# Mutations in a nanobody against a response regulatory domain-containing protein

The target is a response regulatory domain-containing protein from unclassified Candidatus Omnitrophota, possibly represented here by a single domain.

Target sequence: MRKILIIDDEVGVIRYYKKLLESEGYSVLTAKNAAEGNMAMLTARDIDLIMLDINMPQVDGVYMWDVIQEYNDKLKVLIFSVRNIEEQKRYLPLATDYFDKSQSVEILLNKVSSLLGSKKPETMRASS

Starting nanobody (VHH), numbered sequentially along the chain: EVQLVESGGGLVQPGGSLRLSCAASGRTDSIKSMGWFRQAPGKGRELVASIFWRSGRAYYPDSVEGRFTISRDNAKRMVYLQMNSLRAEDTAVYYCAANELLLLFVGVDYWGQGTQVTVSS

Predicted starting complex, target first:
Amino acid sequence: MRKILIIDDEVGVIRYYKKLLESEGYSVLTAKNAAEGNMAMLTARDIDLIMLDINMPQVDGVYMWDVIQEYNDKLKVLIFSVRNIEEQKRYLPLATDYFDKSQSVEILLNKVSSLLGSKKPETMRASS
Amino acid sequence: EVQLVESGGGLVQPGGSLRLSCAASGRTDSIKSMGWFRQAPGKGRELVASIFWRSGRAYYPDSVEGRFTISRDNAKRMVYLQMNSLRAEDTAVYYCAANELLLLFVGVDYWGQGTQVTVSS
Repeated sequence: MRKILIIDDEVGVIRYYKKLLESEGYSVLTAKNAAEGNMAMLTARDIDLIMLDINMPQVDGVYMWDVIQEYNDKLKVLIFSVRNIEEQKRYLPLATDYFDKSQSVEILLNKVSSLLGSKKPETMRASS
Repeated sequence: EVQLVESGGGLVQPGGSLRLSCAASGRTDSIKSMGWFRQAPGKGRELVASIFWRSGRAYYPDSVEGRFTISRDNAKRMVYLQMNSLRAEDTAVYYCAANELLLLFVGVDYWGQGTQVTVSS
């Protein structure tokens, strides 16, 4: 089972995307701030993808990026933000992929499936 | 338990350089990151450099503008801060810090006593 860590300070957003991704067959860990994200990285095994919000208060996204690279520099990182994709790329140009939260959840699910080597077309939600 | 002892603070002219040292002792095996914070009078402590203990990769906030370099010597359990092109706004008490987390900003498990750096003519 593929394991995803969501790091985002908005609890409602975390809860929504956790349930969405779990319904697609992923194991999902969540962190509502940088401290929880750091602890999850140090205690969890086999994280396959990090979804990182860059709009968290009191944390430098470059510093958080450096922490993730120290944890595992082969780890795929999806930037997950209300900022448009161009802004996200300027801020963290070496991330694996980017998602604008204003886009549809089908776009997110396609990006996650593609990053983890599995495609989940829209019509497959009834089969597993 | 970890103990941190700083040295190297002092008075220096603007444009000058200073090297701070931090000796770590005790149960240092659990330390994931170390770094330096500074605190000017009436202000909070701010991170000026951090280093991942195992890899030696360093992080610097924009506020130091490439003027500071952190390094470490794992065998001697030492961390250094080379400060160049010093300015009056660098005047502060500098603290060595360490924690058992990778992200030093979110919490410090161990602080040194602090060493005063004064940049003045």

All structures and binding effects described here are computed, not measured.

## Step 1: S50->K, Y59->W and F105->Y

The S50->K, Y59->W, F105->Y variant's predicted grip on the target is looser than before. In the starting binder, all three positions meet target Y63: S50 in CDR2 hydrogen-bonds to it, while Y59 in CDR2 and F105 in CDR3 pack against it. Binder Y59 also touches target V62 and hydrogen-bonds to target D60. The variant has no reliable pose. A long, charged lysine and a bulky tryptophan may crowd this patch, but the three effects cannot be separated. The starting design remains the running best.

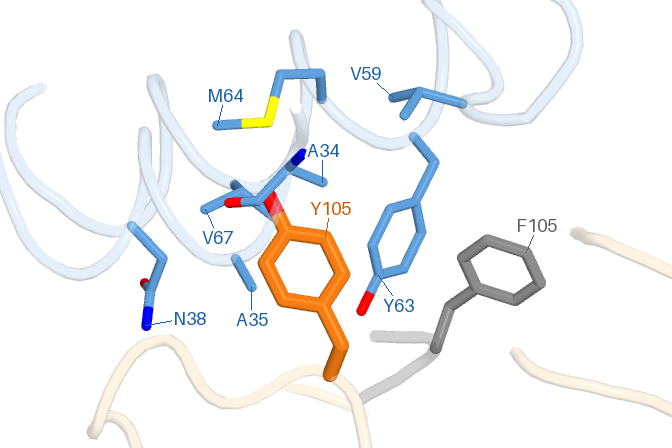
Binder mutation F105->Y near target A34, N38 and Y63, with the old side chain gray, the new one orange and target residues blue. These views use one predicted model apiece and draw its polar contacts as dashes; the discussion ignores those that don't recur across predictions.

## Step 2: R54->K and S55->N

According to the structural model, R54->K with S55->N decreases binding to the target. In CDR2, binder R54 only grazes target E70, whereas S55 hydrogen-bonds to it. Both replacements keep the original charge and polarity, yet the variant cannot be placed with confidence. Hydrogen bonding here may depend on side-chain reach and geometry. Neither mutation is kept.

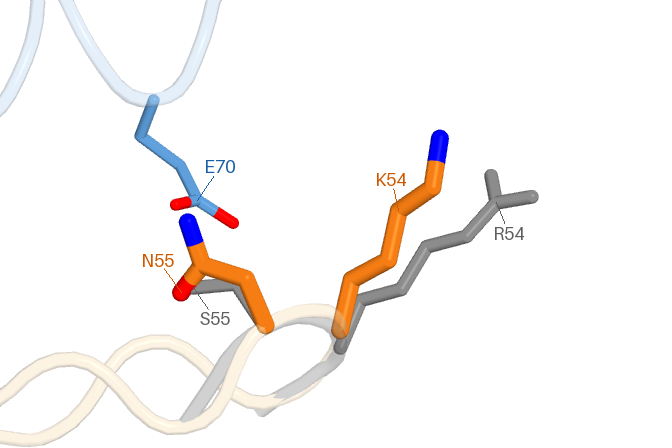
Binder R54->K and S55->N beside target E70, with the variant laid onto the earlier pose.

## Step 3: F105->I

According to the prediction, F105->I makes the binder much better at holding the target. Isoleucine packs against target Y63, as phenylalanine does, and binder S50 now packs against that ring too. The smaller side chain may let its neighbors settle around the tyrosine, although so modest a change in contacts hardly explains the size of the gain. This variant becomes the running best.

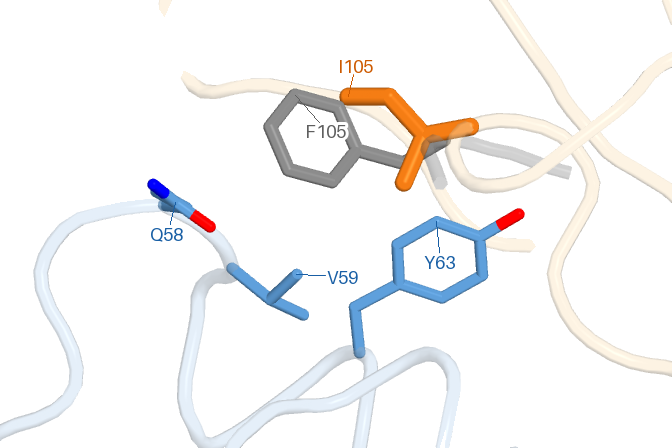
Binder F105->I with target Q58, V59 and Y63.

## Step 4: I105->Y

Scored against the target, variant I105->Y shows a predicted loss in affinity. Tyrosine preserves the packing on target Y63, but neighboring binder V106 loses its contact with target A34. Since isoleucine outperforms both phenylalanine and tyrosine, an aromatic ring may sit awkwardly in this version of CDR3. The running best keeps I105.

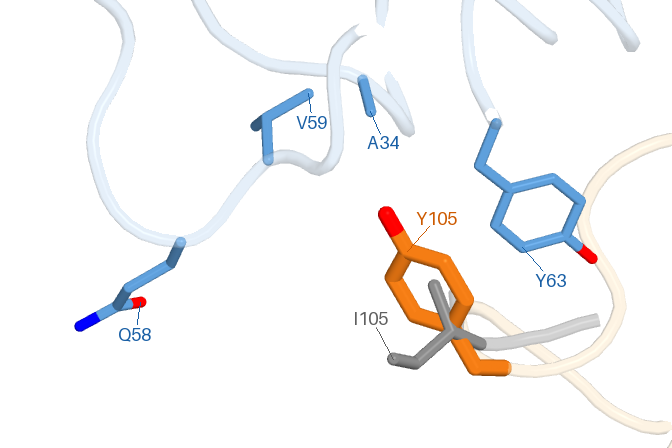
Binder I105->Y with target A34, V59 and Y63.

## Step 5: F52->L, S55->H and L103->I

Together, F52->L, S55->H and L103->I are predicted to strengthen binding. In CDR2, binder L52 covers target D66, V67 and E70 as phenylalanine does, and H55 keeps the serine's backbone and side-chain hydrogen bonds to E70. In CDR3, binder I103 gives up target V59 but retains the packing on A34, N38, Y63 and V67 and the backbone hydrogen bond to N38.

The larger changes lie nearby. Binder W53 and R54 gain backbone hydrogen bonds to target E70, and R54 also packs against it. Meanwhile binder K32 leaves target L42, L47 leaves target Y63, and S50 loses its hydrogen bond to that tyrosine. A closer fit of CDR2 around the glutamate plausibly outweighs these losses, though no single mutation can be credited. All three enter the running best.

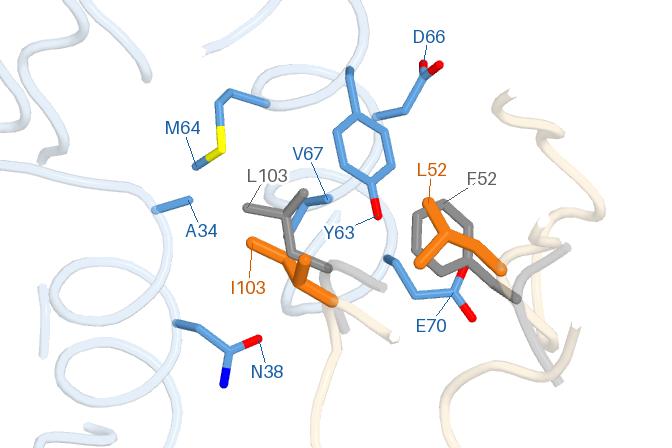
Binder L103->I and F52->L with target A34, N38, Y63, D66, V67 and E70.

## Step 6: L102->Y and I105->Y

The L102->Y, I105->Y variant's modelled grip on the target is tighter than before. Binder Y102 takes over the leucine's place in CDR3, packing on target M41, L42, V67, E70 and Y71 and keeping the backbone hydrogen bond to N38. Binder I105 has no persistent contact in the running best, whereas Y105 reaches target A34 and Y63. Binder Y59 also gains packing on target D60, I103 on M64, and V106 on A34.

The contrast with step 4 suggests that the value of Y105 depends on its surroundings, which now include the step 5 mutations and Y102. Both tyrosines are carried forward.

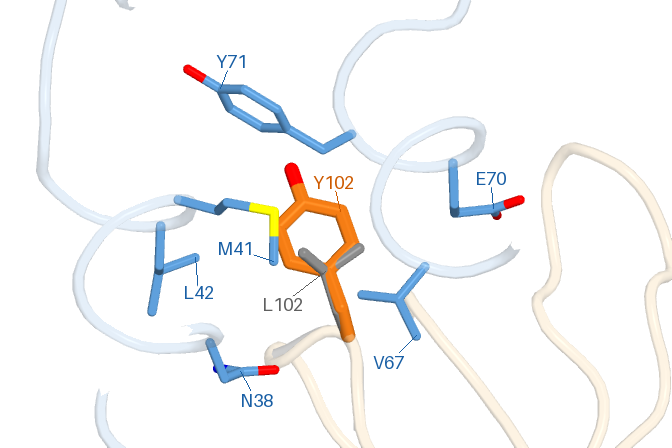
Binder L102->Y among target N38, M41, L42, V67, E70 and Y71.

## Step 7: R57->A and L104->D

According to the structural model, R57->A with L104->D greatly decreases binding. Binder R57 in CDR2 lies against target D66, and L104 in CDR3 only brushes target Y63. No dependable pose emerges for the variant. The pair removes a positive charge and adds a negative one facing a site that includes target D60, D66 and E70, so poorer charge complementarity is a plausible cause. The running best is unchanged.

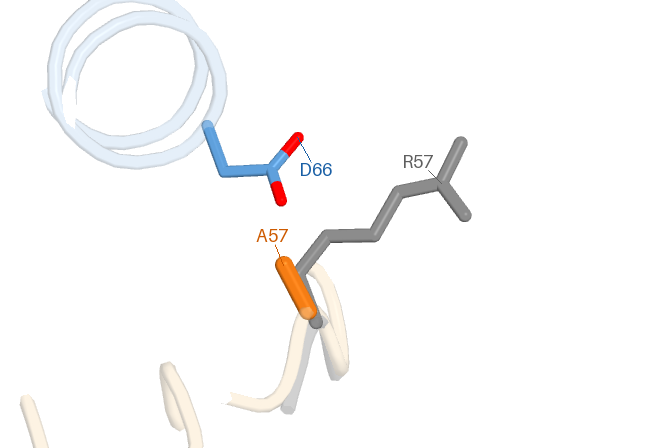
Binder R57->A beside target D66, with the variant laid onto the earlier pose.

## Step 8: A58->P and Y102->L

According to the prediction, A58->P with Y102->L makes the binder better at holding the target. Binder position 58 in CDR2 makes no lasting target contact as either alanine or proline. The restored L102 has the same partners as the tyrosine, and binder L52 adds packing on target Y63. Proline may stiffen the end of CDR2, or leucine may fit more comfortably, but the contacts do not decide between these explanations. The variant becomes the running best.

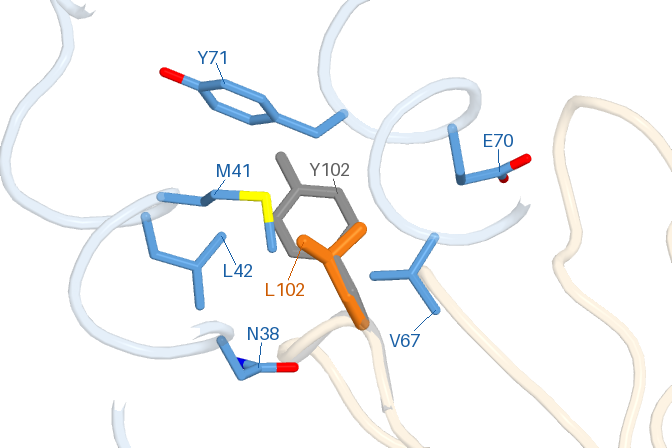
Binder Y102->L among target N38, M41, L42, V67, E70 and Y71.

## Step 9: Y105->P

Variant Y105->P, scored against the target, shows a large predicted loss in affinity. Binder Y105 packs on target A34 and Y63, and with proline the complex no longer takes a well-defined arrangement. Since isoleucine serves here in earlier designs, loss of the aromatic ring may be only part of the cause. Proline also restricts the backbone and removes its amide hydrogen, which could distort CDR3. Y105 stays.

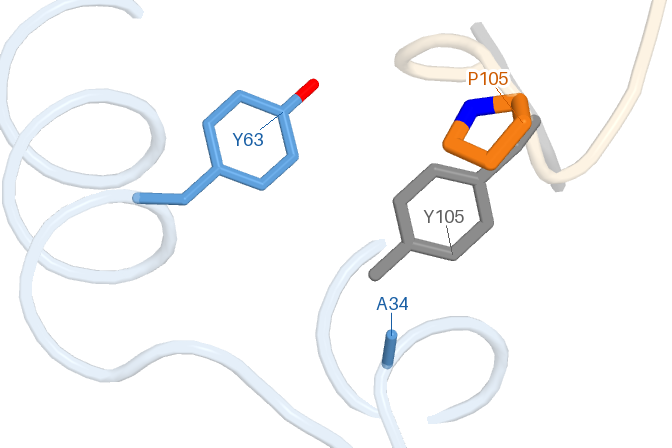
Binder Y105->P with target A34 and Y63, the variant laid onto the earlier pose.

## Step 10: H55->S

H55->S is expected to leave binding about as it is. Like histidine, serine at binder position 55 hydrogen-bonds to target E70 through both backbone and side chain, although binder L52 loses its contact with target Y63. The hydrogen bonding therefore seems to matter more than the histidine ring. The running best retains H55.

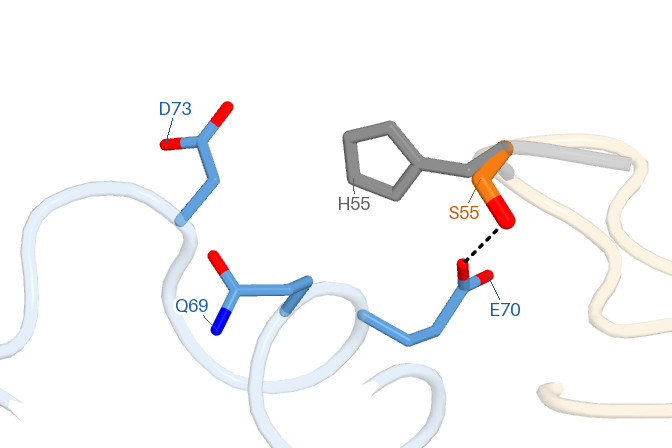
Binder H55->S with target Q69, E70 and D73.

## Step 11: L102->V and L104->Y

The L102->V, L104->Y variant's computed grip on the target is far looser than before. Binder L102 fills the largely hydrophobic patch around target M41, L42, V67 and Y71, while L104 makes only marginal contact with target Y63. The variant's position on the target is uncertain. Valine may be too short for the patch, or tyrosine at 104 may disturb the loop. Both leucines are retained.

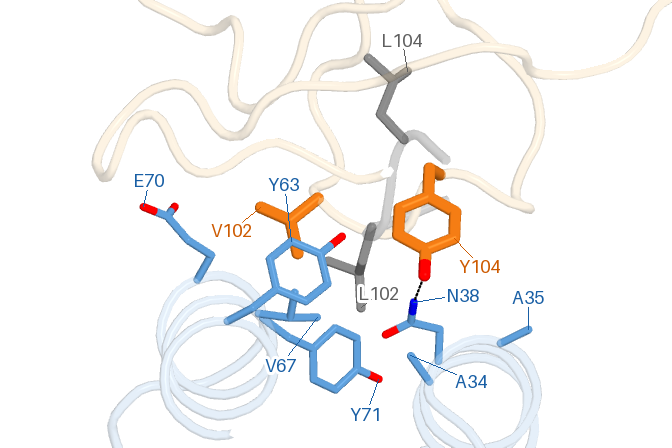
Binder L102->V and L104->Y with target N38, Y63, V67, E70 and Y71.

## Step 12: H55->Y, Y59->T and V106->W

According to the structural model, combining H55->Y, Y59->T and V106->W sharply decreases binding. In the running best, binder H55 hydrogen-bonds to target E70, Y59 packs on target Y63, and V106 in CDR3 rests on target A35. The variant yields no trustworthy pose. Threonine may fall short of the target ring, and tryptophan may be too large against a helix-surface alanine, but neither effect is isolated. None of the three is kept.

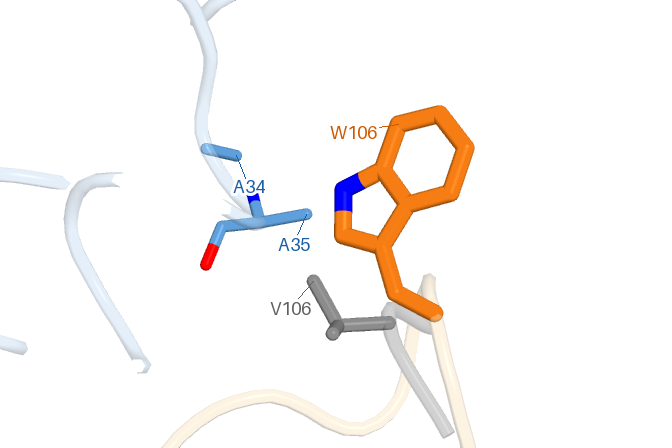
Binder V106->W with target A34 and A35, the variant laid onto the earlier pose.

## Step 13: H55->F, R57->F and L102->I

According to the prediction, H55->F, R57->F and L102->I make the binder much worse at holding the target. No convincing placement is found, so the following causes are conjectures. Phenylalanine cannot replace binder H55's side-chain hydrogen bond to target E70, nor R57's positive charge beside target D66. Isoleucine branches closer to the backbone than binder L102 and may fit poorly between target L42 and V67. The running best stands.

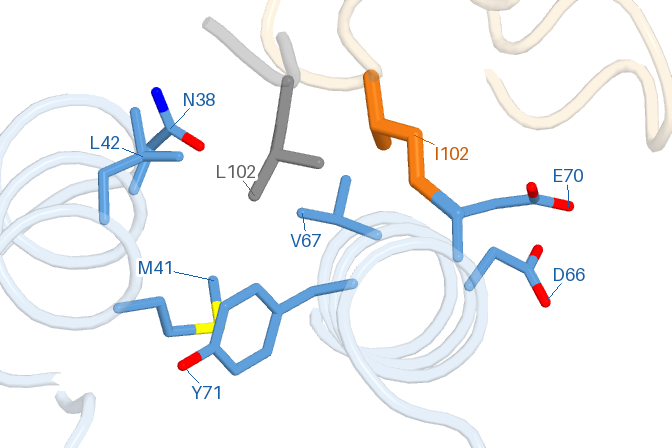
Binder L102->I with target N38, M41, L42, V67, E70 and Y71.

## Step 14: H55->N and I103->N

Scored against the target, the H55->N, I103->N variant shows a steep predicted loss in affinity. Binder I103 packs on target A34, N38, Y63 and V67, and burying a polar amide there would probably be costly. Asparagine could in principle replace binder H55's hydrogen bond to target E70, but it also appears in the weaker variant of step 2 and may share the blame. The model offers no secure pose, and both mutations are discarded.

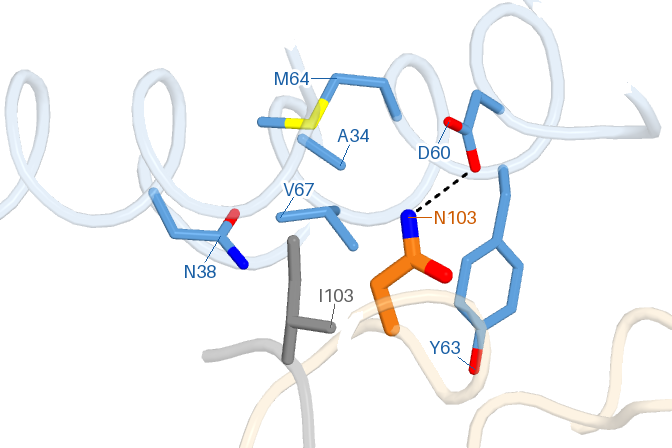
Binder I103->N with target A34, N38, Y63, M64 and V67.

## Step 15: R54->K and L102->T

The modelled effect of R54->K with L102->T is to weaken binding greatly. Binder T102 still touches target V67 and E70, but loses M41, L42, Y71 and the backbone hydrogen bond to N38. Binder K54 packs on target E70 and keeps its own backbone hydrogen bond to it, but lacks the arginine's bond to the target backbone.

Binder Y105 also loses target A34 and Y63. New contacts, from binder R57 to target Y63 and from binder L101's backbone and V106 to target N38, apparently do not compensate. The pattern suggests that CDR3 shifts when a short, polar residue occupies position 102, although the lysine may contribute. Neither mutation is carried forward.

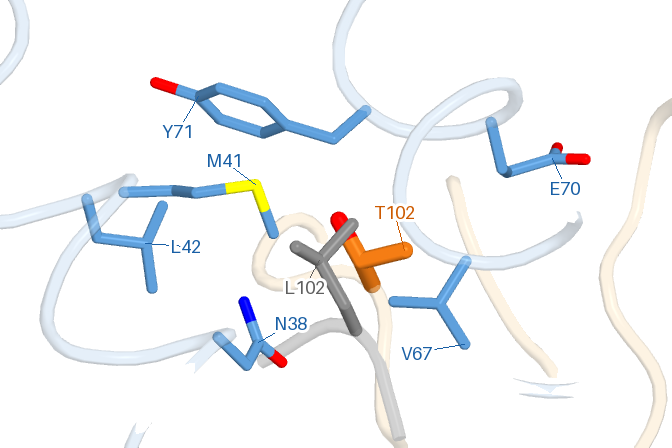
Binder L102->T with target N38, M41, L42, V67, E70 and Y71.

## Step 16: L52->W

The L52->W variant's predicted grip on the target is much looser than before. Binder L52 lies along a target helix, against Y63, D66, V67 and E70, and the tryptophan variant cannot be docked reliably. Leucine and phenylalanine both fit here in earlier designs, so the larger indole probably exceeds the available space. L52 is retained.

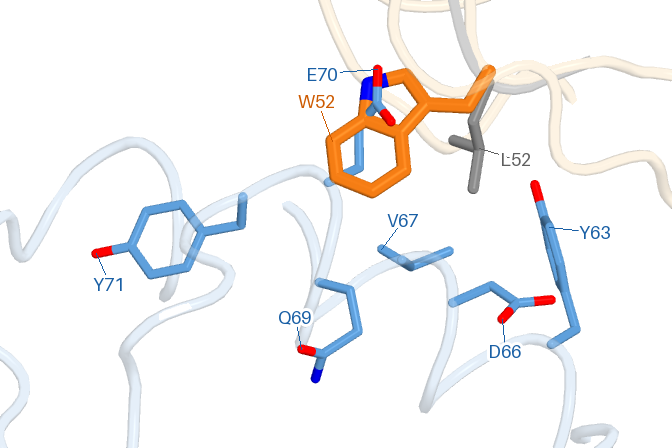
Binder L52->W with target Y63, D66, V67 and E70, the variant laid onto the earlier pose.

## The resulting design

The best design overall comes from step 8 and carries F52->L, S55->H, A58->P, L103->I and F105->Y. Its interface is modelled with confidence, and it is predicted to bind far better than the starting nanobody.

Final sequence: EVQLVESGGGLVQPGGSLRLSCAASGRTDSIKSMGWFRQAPGKGRELVASILWRHGRPYYPDSVEGRFTISRDNAKRMVYLQMNSLRAEDTAVYYCAANELLILYVGVDYWGQGTQVTVSS

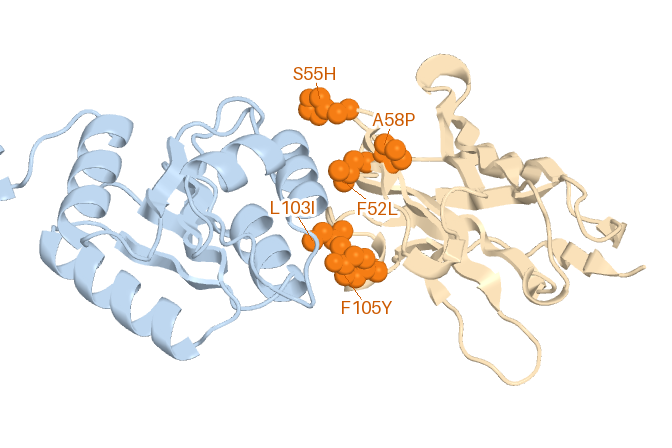
The final complex, with the target pale blue, the binder pale orange and side chains that differ from the start as orange spheres.

## What this target wants from a binder

The predictions favor a hydrophobic CDR3 laid against the target helices that carry A34 to L42 and Y63 to Y71. Binder positions 102 and 103 anchor it, each hydrogen-bonding through its backbone to target N38. Position 102 suits leucine or tyrosine, long enough to reach target M41, L42 and Y71, and position 103 suits isoleucine or leucine. Binder L101 and V106 cover target L42 and A35 at the edges. Position 105 packs on target Y63, with isoleucine preferred early and tyrosine serving in the later designs.

In CDR2, the predictions favor a backbone at binder positions 53 to 55 that hydrogen-bonds to target E70, supported by R54 and by histidine or serine at 55. They also favor a moderately sized hydrophobic residue at 52, with R57 kept beside target D66 and Y59 against target Y63.

The clearest substitutions to avoid, each tested alone, are tryptophan at binder position 52 and proline at 105. Evidence from combined mutations argues more tentatively against β-branched residues at 102, asparagine at 103, aspartate at 104, and asparagine, phenylalanine or tyrosine at 55.